Side-chain changes in an antibody Fv directed at a Basidiomycota dynein light chain

This site asks a binder to satisfy acidic, basic and nonpolar groups at close quarters. Much of it is helical surface rich in long polar side chains, bordered by loops with exposed backbone, and a polar group buried there needs a partner to repay the water it loses. The target is a dynein light chain from Basidiomycota. All structures and changes in binding described here come from computation, and none has been checked by experiment.

Target: MSSEALNSPPATSALSSESSSNVRSLKPVIKNVDMSEDMQSETIEIAYDALEKFSVEKDMAGHVKRTMDQKFGPTWHAVVGQRYGSYVTHETKHFIYFYLGQMAFLLWRA

Starting Fv: VH: QVQLKESGPGLVAPSQSLSITCTVSGFTHKFYQVNWVRQPPGKGLEWLGMIWYNGQTAYNSALKSRLSISKDNSKSQVFLKMNSLHTDDTARYYCARSYAGVMDYWGQGTTLTVSS VL: DIQMTQSPASLSASVGETVTITCRASGNIGDFLAWYQQKQGKSPQLLVYYADRLADGVPSRFSGSGSGTQYSLKINSLQPEDFGSYYCQHSYGTPRTFGGGTKLEIK

Modelled complex:
């Protein structure tokens, strides 16, 4: 099963506050998903942790990918950034594309 | 509450096989791993391998040709099998639950002695 | 595979002293490092995870630090119940590897 990630950032920009300690007040906006609800909840939590701990997208992606491997078994891949197009082939029930604020998280296992 | 308990044969002759069972209970998380760790007398901890909730496994590279980890979800049991035992395999064997790679609950361990 | 080099192998200290145990990883482990305490005759217990987060119920005199390949466990104001062995372990990938351990003896 191949899934396409929608590349539409949220309409509202929060550029004014990168130092906010309230990352968890950001509502997840799921753009495309093939993943159980239990796994979605844990995955979104990992993304919140990445936003709290890191300021560079590469470091967020690394943290998210490694934590997903630890929890759910390898091999996960992660792309983190504000705007990109994507097309990937993934293992059934192991794909999610979502936003927290302006940051897009694309995760899949293959 | 989370509990793990190991049971094994205690004493085994060299060249034979070991089978140890870890009985688990009280897990509140779906996405966990069970690890096997051993400790020879007076020595440090050695990670042997693990099994994820979905049955995927990973093993200590030096030992993987002799190791097999499996589970039976209906009995809440995880199994360690080790072939071709040597006296150096004498150790206390633990199972430990991990969540996101962190071993937060450990069994009491069971002692294996390999002696001719 | 990533190897963990732990030092010192043994350490003697008095109650009230501050001690530091170190671990070096053979490659970057991205803060995926835990510290375990093992008292004599007991199973290991988690002290610290993600390099610097204390497990529930662990006294605040314990602290973890470090990044990349270098990590430390610090015990402030050492207490009699702190004697035992300490191990680091990475969870950056598989295989997981432990450090060689540090035996802490109270003078």
């Amino acid at each position: 099963m191949s899934s396409e990630a929608l590349n539409s950032p949220p309409a509202t920009s929060a550029l004014s506050s990168e130092s906010s300690s309230n990352v968890r007040s950001l509502k997840p906006v799921i753009k495309n998903v093939d993943m159980s609800e239990d796994m979605q909840s844990e995955t979104i939590e990992i993304a919140y942790d990445a936003l709290e701990k890191f300021s560079v997208e590469k470091d967020m992606a690394g943290h998210v990918k490694r934590t997903m491997d630890q929890k759910f078994g390898p091999t996960w891949h992660a792309v983190v950034g504000q705007r990109y197009g994507s097309y990937v082939t993934h293992e059934t029930k192991h794909f999610i594309y979502f936003y927290l604020g302006q940051m897009a998280f694309l995760l899949w296992r293959a | 509450q989370v509990q793990l308990k190991e049971s094994g044969p205690g004493l085994v002759a060299p060249s034979q096989s070991l089978s140890i069972t870890c009985t688990v209970s009280g897990f509140t998380h779906k996405f966990y791993q069970v690890n096997w760790v051993r400790q020879p007398p007076g020595k440090g901890l050695e990670w042997l391998g693990m099994i994820w909730y979905n049955g995927q496994t990973a093993y200590n590279s030096a030992l993987k040709s002799r190791l097999s980890i499996s589970k039976d979800n209906s009995k809440s049991q995880v199994f360690l099998k080790m072939n071709s035992l040597h006296t150096d395999d004498t150790a206390r064997y633990y199972c430990a639950r991990s969540y996101a790679g962190v071993m937060d609950y450990w069994g009491q361990g069971t002692t294996l002695t390999v002696s001719s | 595979d990533i190897q963990m080099t732990q030092s010192p192998a043994s350490l003697s200290a008095s109650v009230g002293e501050t001690v530091t145990i170190t671990c070096r990883a053979s490659g970057n482990i991205g803060d995926f490092l835990a510290w375990y305490q093992q008292k004599q005759g007991k199973s290991p217990q988690l002290l610290v995870y993600y390099a610097d987060r204390l497990a529930d119920g662990v006294p605040s005199r314990f602290s973890g630090s470090g990044s990349g390949t270098q990590y430390s466990l610090k015990i402030n104001s050492l207490q009699p119940e702190d004697f035992g062995s300490y191990y680091c372990q990475h969870s950056y990938g598989t295989p997981r590897t432990f450090g060689g351990g540090t035996k802490l003896e109270i003078k």

Numbering is sequential along each chain. Antibody residues are labelled heavy or light, and all others belong to the target. Each design is compared with its parent, the best design up to that point.

1. The light R96->W variant, changed in CDR-L3, looks like a better binder than the parent in prediction. The arginine only grazes target Q70, and the tryptophan makes no lasting contact here. Heavy W52 gains a hydrogen bond to the D69 backbone, while heavy A100 leaves K71. The benefit may be indirect, perhaps from removing a positive charge near a basic helix. This design becomes the parent.

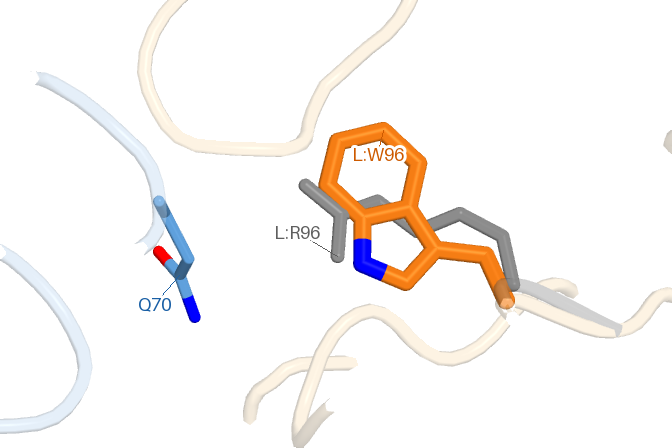
Light R96->W beside target Q70, with the old side chain gray, the new one orange and target residues blue. These views use one predicted model apiece and draw its polar contacts as dashes; the description keeps to bonds found in a majority of the models.

2. Binding is evaluated for heavy N54->S with light F32->P and Y92->L, which together are predicted to hurt it greatly. No reliable pose emerges. In the parent, heavy N54 is marginal, but light F32 lies against target H63, R66 and Q70, and light Y92 holds R66. Losing both aromatic rings is a plausible cause, though no change is isolated.

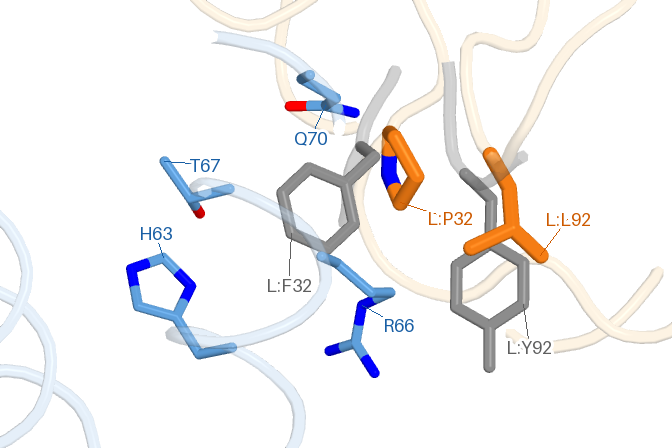
Light F32->P and Y92->L with target H63, R66, T67 and Q70.

3. The bottom line on heavy G101->L, in CDR-H3, is much poorer predicted binding. Leucine rests against target Q70, which glycine scarcely reaches. However, hydrogen bonds disappear from heavy Q33 to the Q70 backbone, heavy W52 to the D69 backbone and heavy Y99 to K71. In this version of the loop, the added bulk may be hard to accommodate.

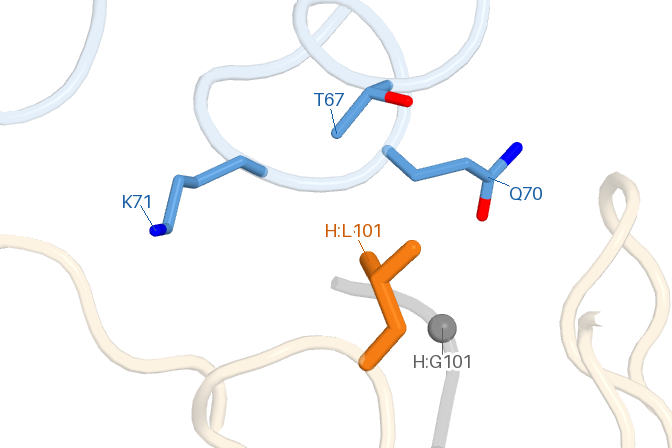
Heavy G101->L with target T67, Q70 and K71.

4. The variant with heavy N54->L, heavy Y99->P and light Y92->L looks like a far worse binder, and the prediction settles on no dependable pose. Proline cannot reproduce the hydrogen bonds from heavy Y99 to target E42 and K71, and it restricts the CDR-H3 backbone. Light Y92 is also lost from R66, so the cause cannot be assigned.

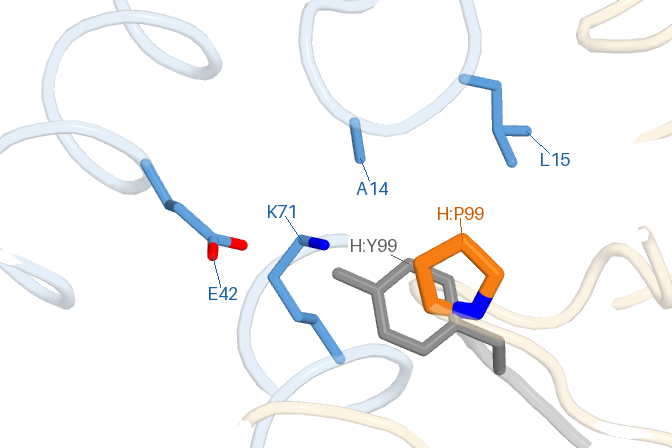
Heavy Y99->P with target residues including E42 and K71.

5. Heavy Y99->F is evaluated alone and hurts predicted binding. The ring still lies along target K71, but the hydrogen bonds to E42 and K71 are gone. Since only a hydroxyl is removed, this CDR-H3 position appears to need a polar group among these charged residues.

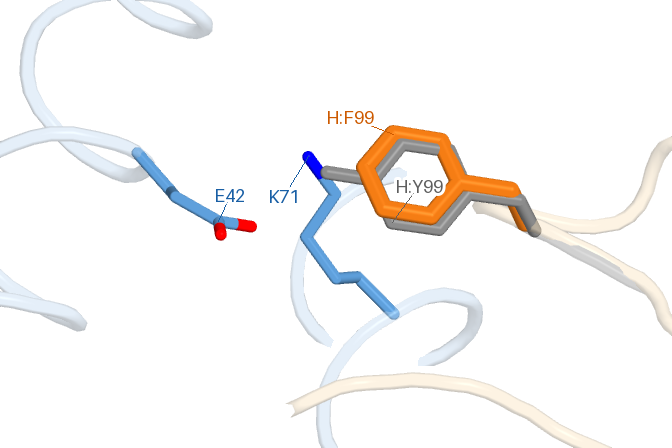
Heavy Y99->F with target E42 and K71.

6. For heavy F31->Y, heavy A100->W and light Y92->Q, the bottom line is much poorer computed binding. Heavy Y31 keeps its CDR-H1 contacts and adds hydrogen bonds to target S36 and D38. Heavy W100 reaches E45, I46 and T67, and light Q92 still bonds to R66. Yet the pose shifts, bringing light R53 near the like charge of target K53, which may offset the new contacts.

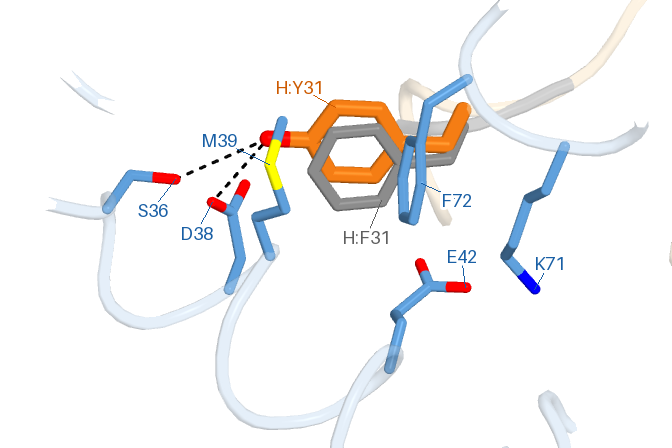
Heavy F31->Y with target S36, D38, M39, E42 and F72, the old binder laid onto the new pose.

7. The combination of heavy F31->H, Q56->E and A100->N looks far worse than the parent in prediction, with no credible pose. Histidine offers a smaller, more polar ring where heavy F31 covers target M39 and F72. Glutamate lacks the amide donor with which heavy Q56 can bond to the P74 backbone. Either could matter, as could the change at the marginal heavy A100.

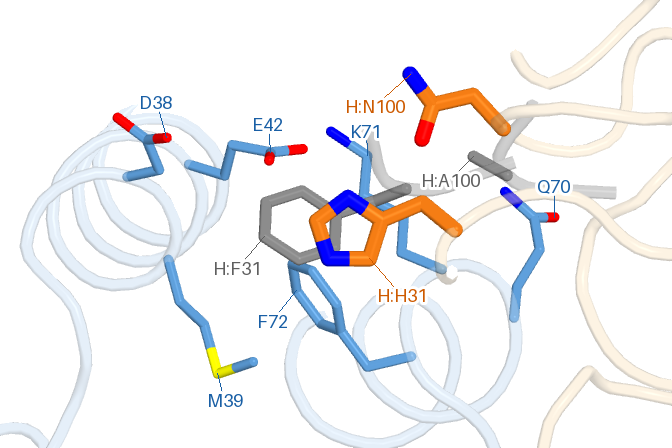
Heavy F31->H and A100->N with target D38, M39, E42, Q70, K71 and F72.

8. Binding is evaluated for heavy Y99->H with light Y50->Q, which neither help nor hurt it appreciably in prediction. Histidine keeps a hydrogen bond to target K71 but loses E42. In CDR-L2, glutamine gives up the tyrosine's packing and its bond to H63, and bonds to target K53. This fits a need for polarity at heavy 99, although the changes may offset each other. The parent is retained.

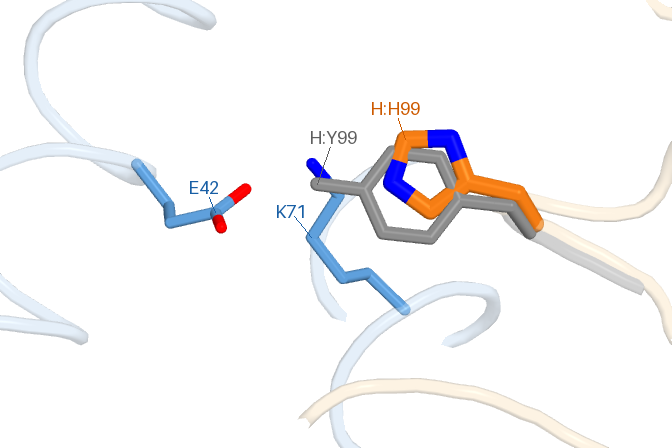
Heavy Y99->H with target E42 and K71.

9. The bottom line on light F32->Y, in CDR-L1, is poorer predicted binding. The tyrosine hydrogen bonds to target H63 and T67, but the pose moves. Salt bridges from heavy K30 to D38 and light D31 to K53 break, and light R53 approaches target K53. Making room for the hydroxyl seems to cost more than its bonds return.

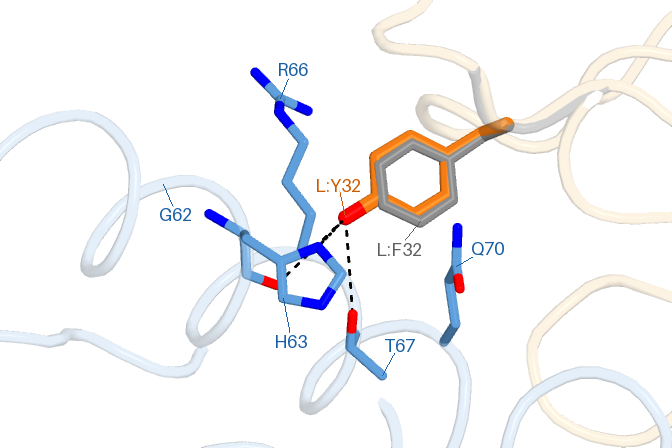
Light F32->Y with target H63, R66, T67 and Q70, the old binder laid onto the new pose.

10. The variant with heavy K30->R and light G93->S looks like a better binder in prediction. In CDR-H1, arginine keeps the salt bridge to target D38 and adds a hydrogen bond to S36, as its broad guanidinium group allows. Light S93, like the glycine, only brushes R66, and heavy A100 returns to K71. The arginine is the likelier contributor, but is not tested alone. Both changes pass into the new parent.

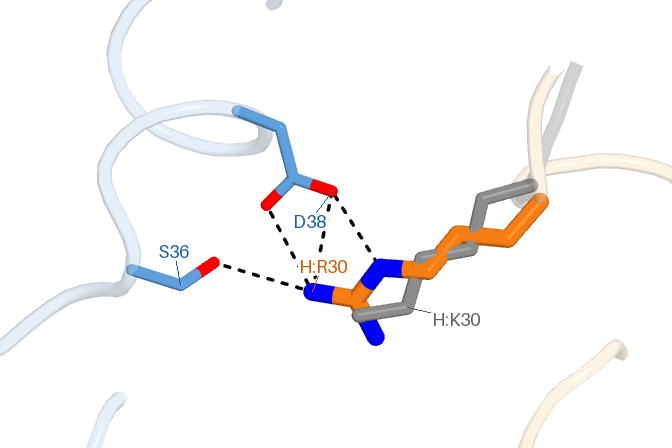
Heavy K30->R with target S36 and D38.

11. Heavy H29->R, evaluated alone, greatly hurts predicted binding. The histidine has only fleeting contact with target E42, and the arginine finds no stable partner despite the acidic residues nearby. The contacts do not explain so large a loss, and an effect on the shape of CDR-H1 is one possibility.

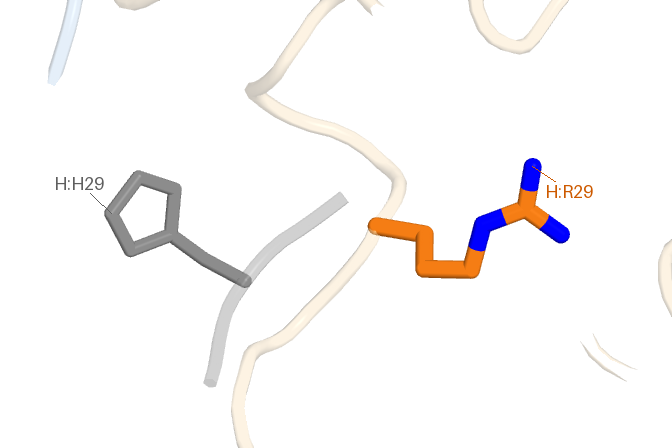
Heavy H29->R, the old binder laid onto the new pose, with no target residue close enough to be drawn.

12. For heavy H29->R, heavy G101->L and light G30->D, the bottom line is much poorer predicted binding, without a trustworthy pose. None of the replaced residues has a firm target contact. Each heavy change has already been unfavorable alone, so little can be learned about the light aspartate.

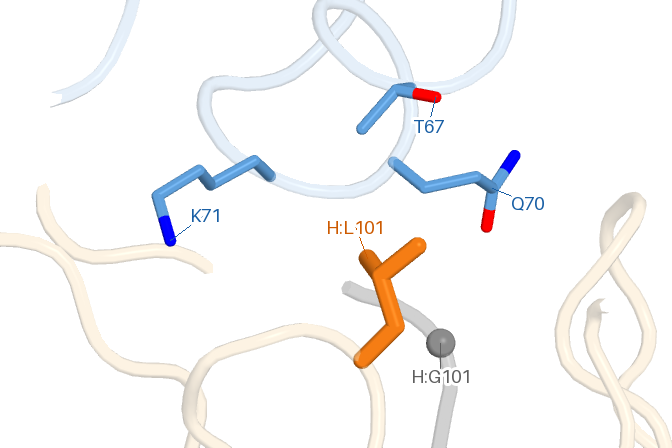
Heavy G101->L with target T67, Q70 and K71.

13. The variant with heavy A100->S, G101->L and V102->A looks like a better binder than the parent in prediction. Leucine now spans target T67, Q70 and K71, while heavy S100 and A102 make no steady contact. Heavy Y53 gains hydrogen bonds to H94 and R109. The bonds lost in design 3 are lost again, so they cannot alone explain that result. The altered neighbours may let the leucine seat more fully, although the parent also differs. All three changes are carried forward.

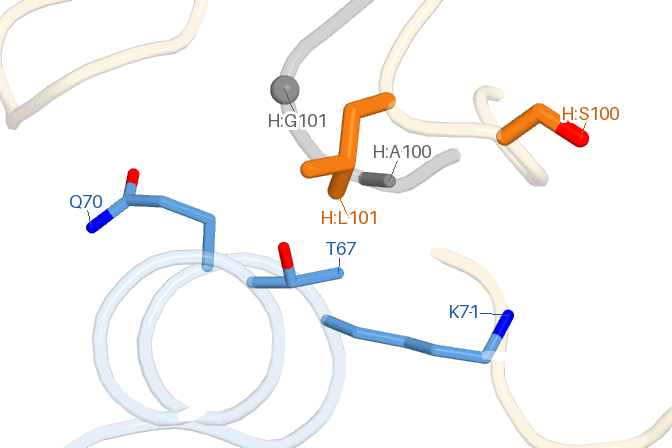
Heavy G101->L and A100->S with target T67, Q70 and K71.

14. Binding is evaluated for heavy L101->A with light R53->I, which greatly hurt it in prediction. Alanine reaches only target Q70, and isoleucine abandons the CDR-L2 salt bridge to D49. Heavy Y53 loses its bonds to H94 and R109, although heavy Q33 regains the Q70 backbone. Lost packing and lost charge pairing may both contribute.

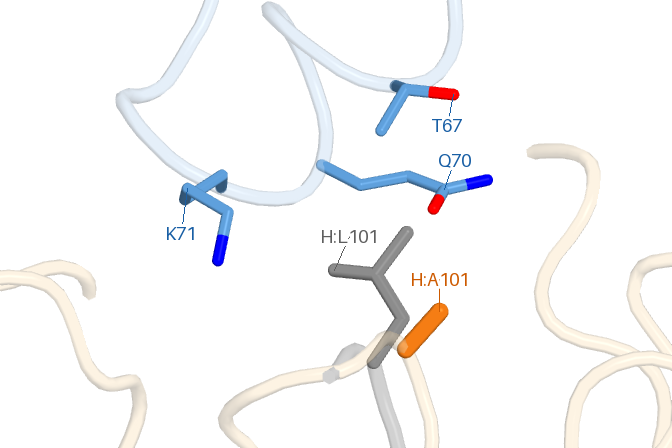
Heavy L101->A with target T67, Q70 and K71.

15. The bottom line on heavy Y53->R, in CDR-H2, is much poorer computed binding. Tyrosine lies against target F72 and bonds to H94 and R109, whereas arginine merely skims D38. The bonds from heavy R30 to S36 and heavy Y99 to E42 also vanish. A neutral aromatic ring probably suits this spot beside R109 better than another positive charge.

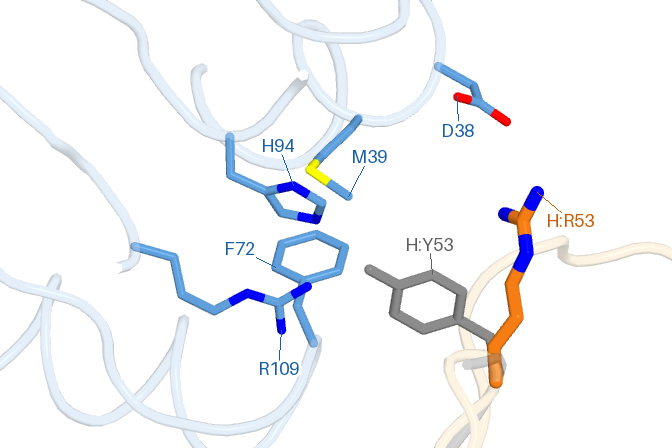
Heavy Y53->R with target D38, M39, F72, H94 and R109.

16. The variant with heavy H29->R, R30->K and Q56->N looks like a worse binder in prediction. Heavy R29 again has no partner, and heavy K30 keeps target D38 but loses S36. Asparagine, a carbon shorter than glutamine, apparently cannot reach G73 or the P74 backbone. Heavy Y53 also loses H94 and R109. The individual costs are unresolved.

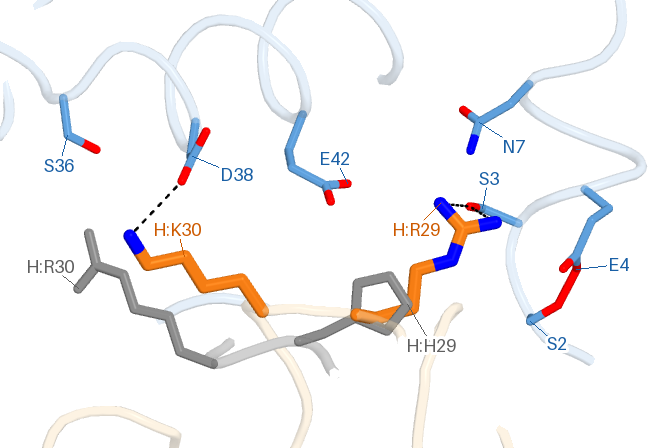
Heavy R30->K and H29->R with target residues including S36, D38 and E42.

17. Heavy R30->K, W52->Y and Q56->N are evaluated together and greatly hurt predicted binding. The lysine and asparagine lose the same contacts as before. Tyrosine still meets target F72 and G73, but gives up the tryptophan's backbone bond to Q70 and its packing with Q70 and P74. The indole's size and NH donor probably matter, though this change is not isolated.

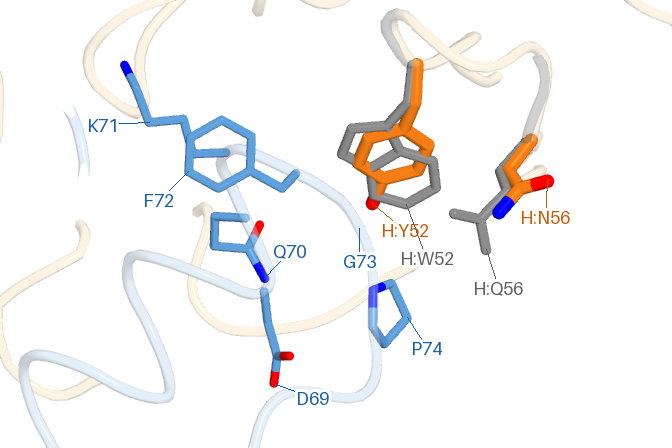
Heavy W52->Y and Q56->N with target Q70, F72, G73 and P74, the old binder laid onto the new pose.

The best design overall is design 13, which carries heavy K30->R, A100->S, G101->L and V102->A with light G93->S and R96->W. It is predicted to bind far better than the starting Fv. Its interface is modelled with confidence, and in it light W96 hydrogen bonds to target Q70.

Final Fv: VH: QVQLKESGPGLVAPSQSLSITCTVSGFTHRFYQVNWVRQPPGKGLEWLGMIWYNGQTAYNSALKSRLSISKDNSKSQVFLKMNSLHTDDTARYYCARSYSLAMDYWGQGTTLTVSS VL: DIQMTQSPASLSASVGETVTITCRASGNIGDFLAWYQQKQGKSPQLLVYYADRLADGVPSRFSGSGSGTQYSLKINSLQPEDFGSYYCQHSYSTPWTFGGGTKLEIK

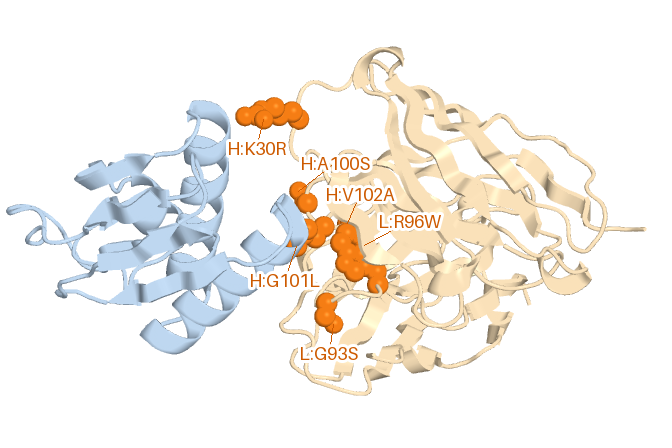
The final complex, with the target pale blue, the binder pale orange and side chains that differ from the start as orange spheres.

The predictions favor aromatic cover for the target's exposed nonpolar surface: heavy F31 over M39 and F72, heavy W52 along Q70 to P74, heavy Y53 beside F72, H94 and R109, and light F32 against H63 and R66. Light Y92 also holds R66. They favor a ring that can hydrogen bond at heavy 99, near E42 and K71, and glutamine's reach at heavy 56. Leucine at heavy 101 is favored only alongside serine and alanine at its flanks, and neutral tryptophan is preferred to arginine at light 96. Around the edge, the favored design pairs heavy R30 with D38, light D31 with K53 and light R53 with D49. The predictions disfavor arginine at heavy 29 or 53, combinations that strip out contacting rings, and added groups that win local contacts while displacing the pose.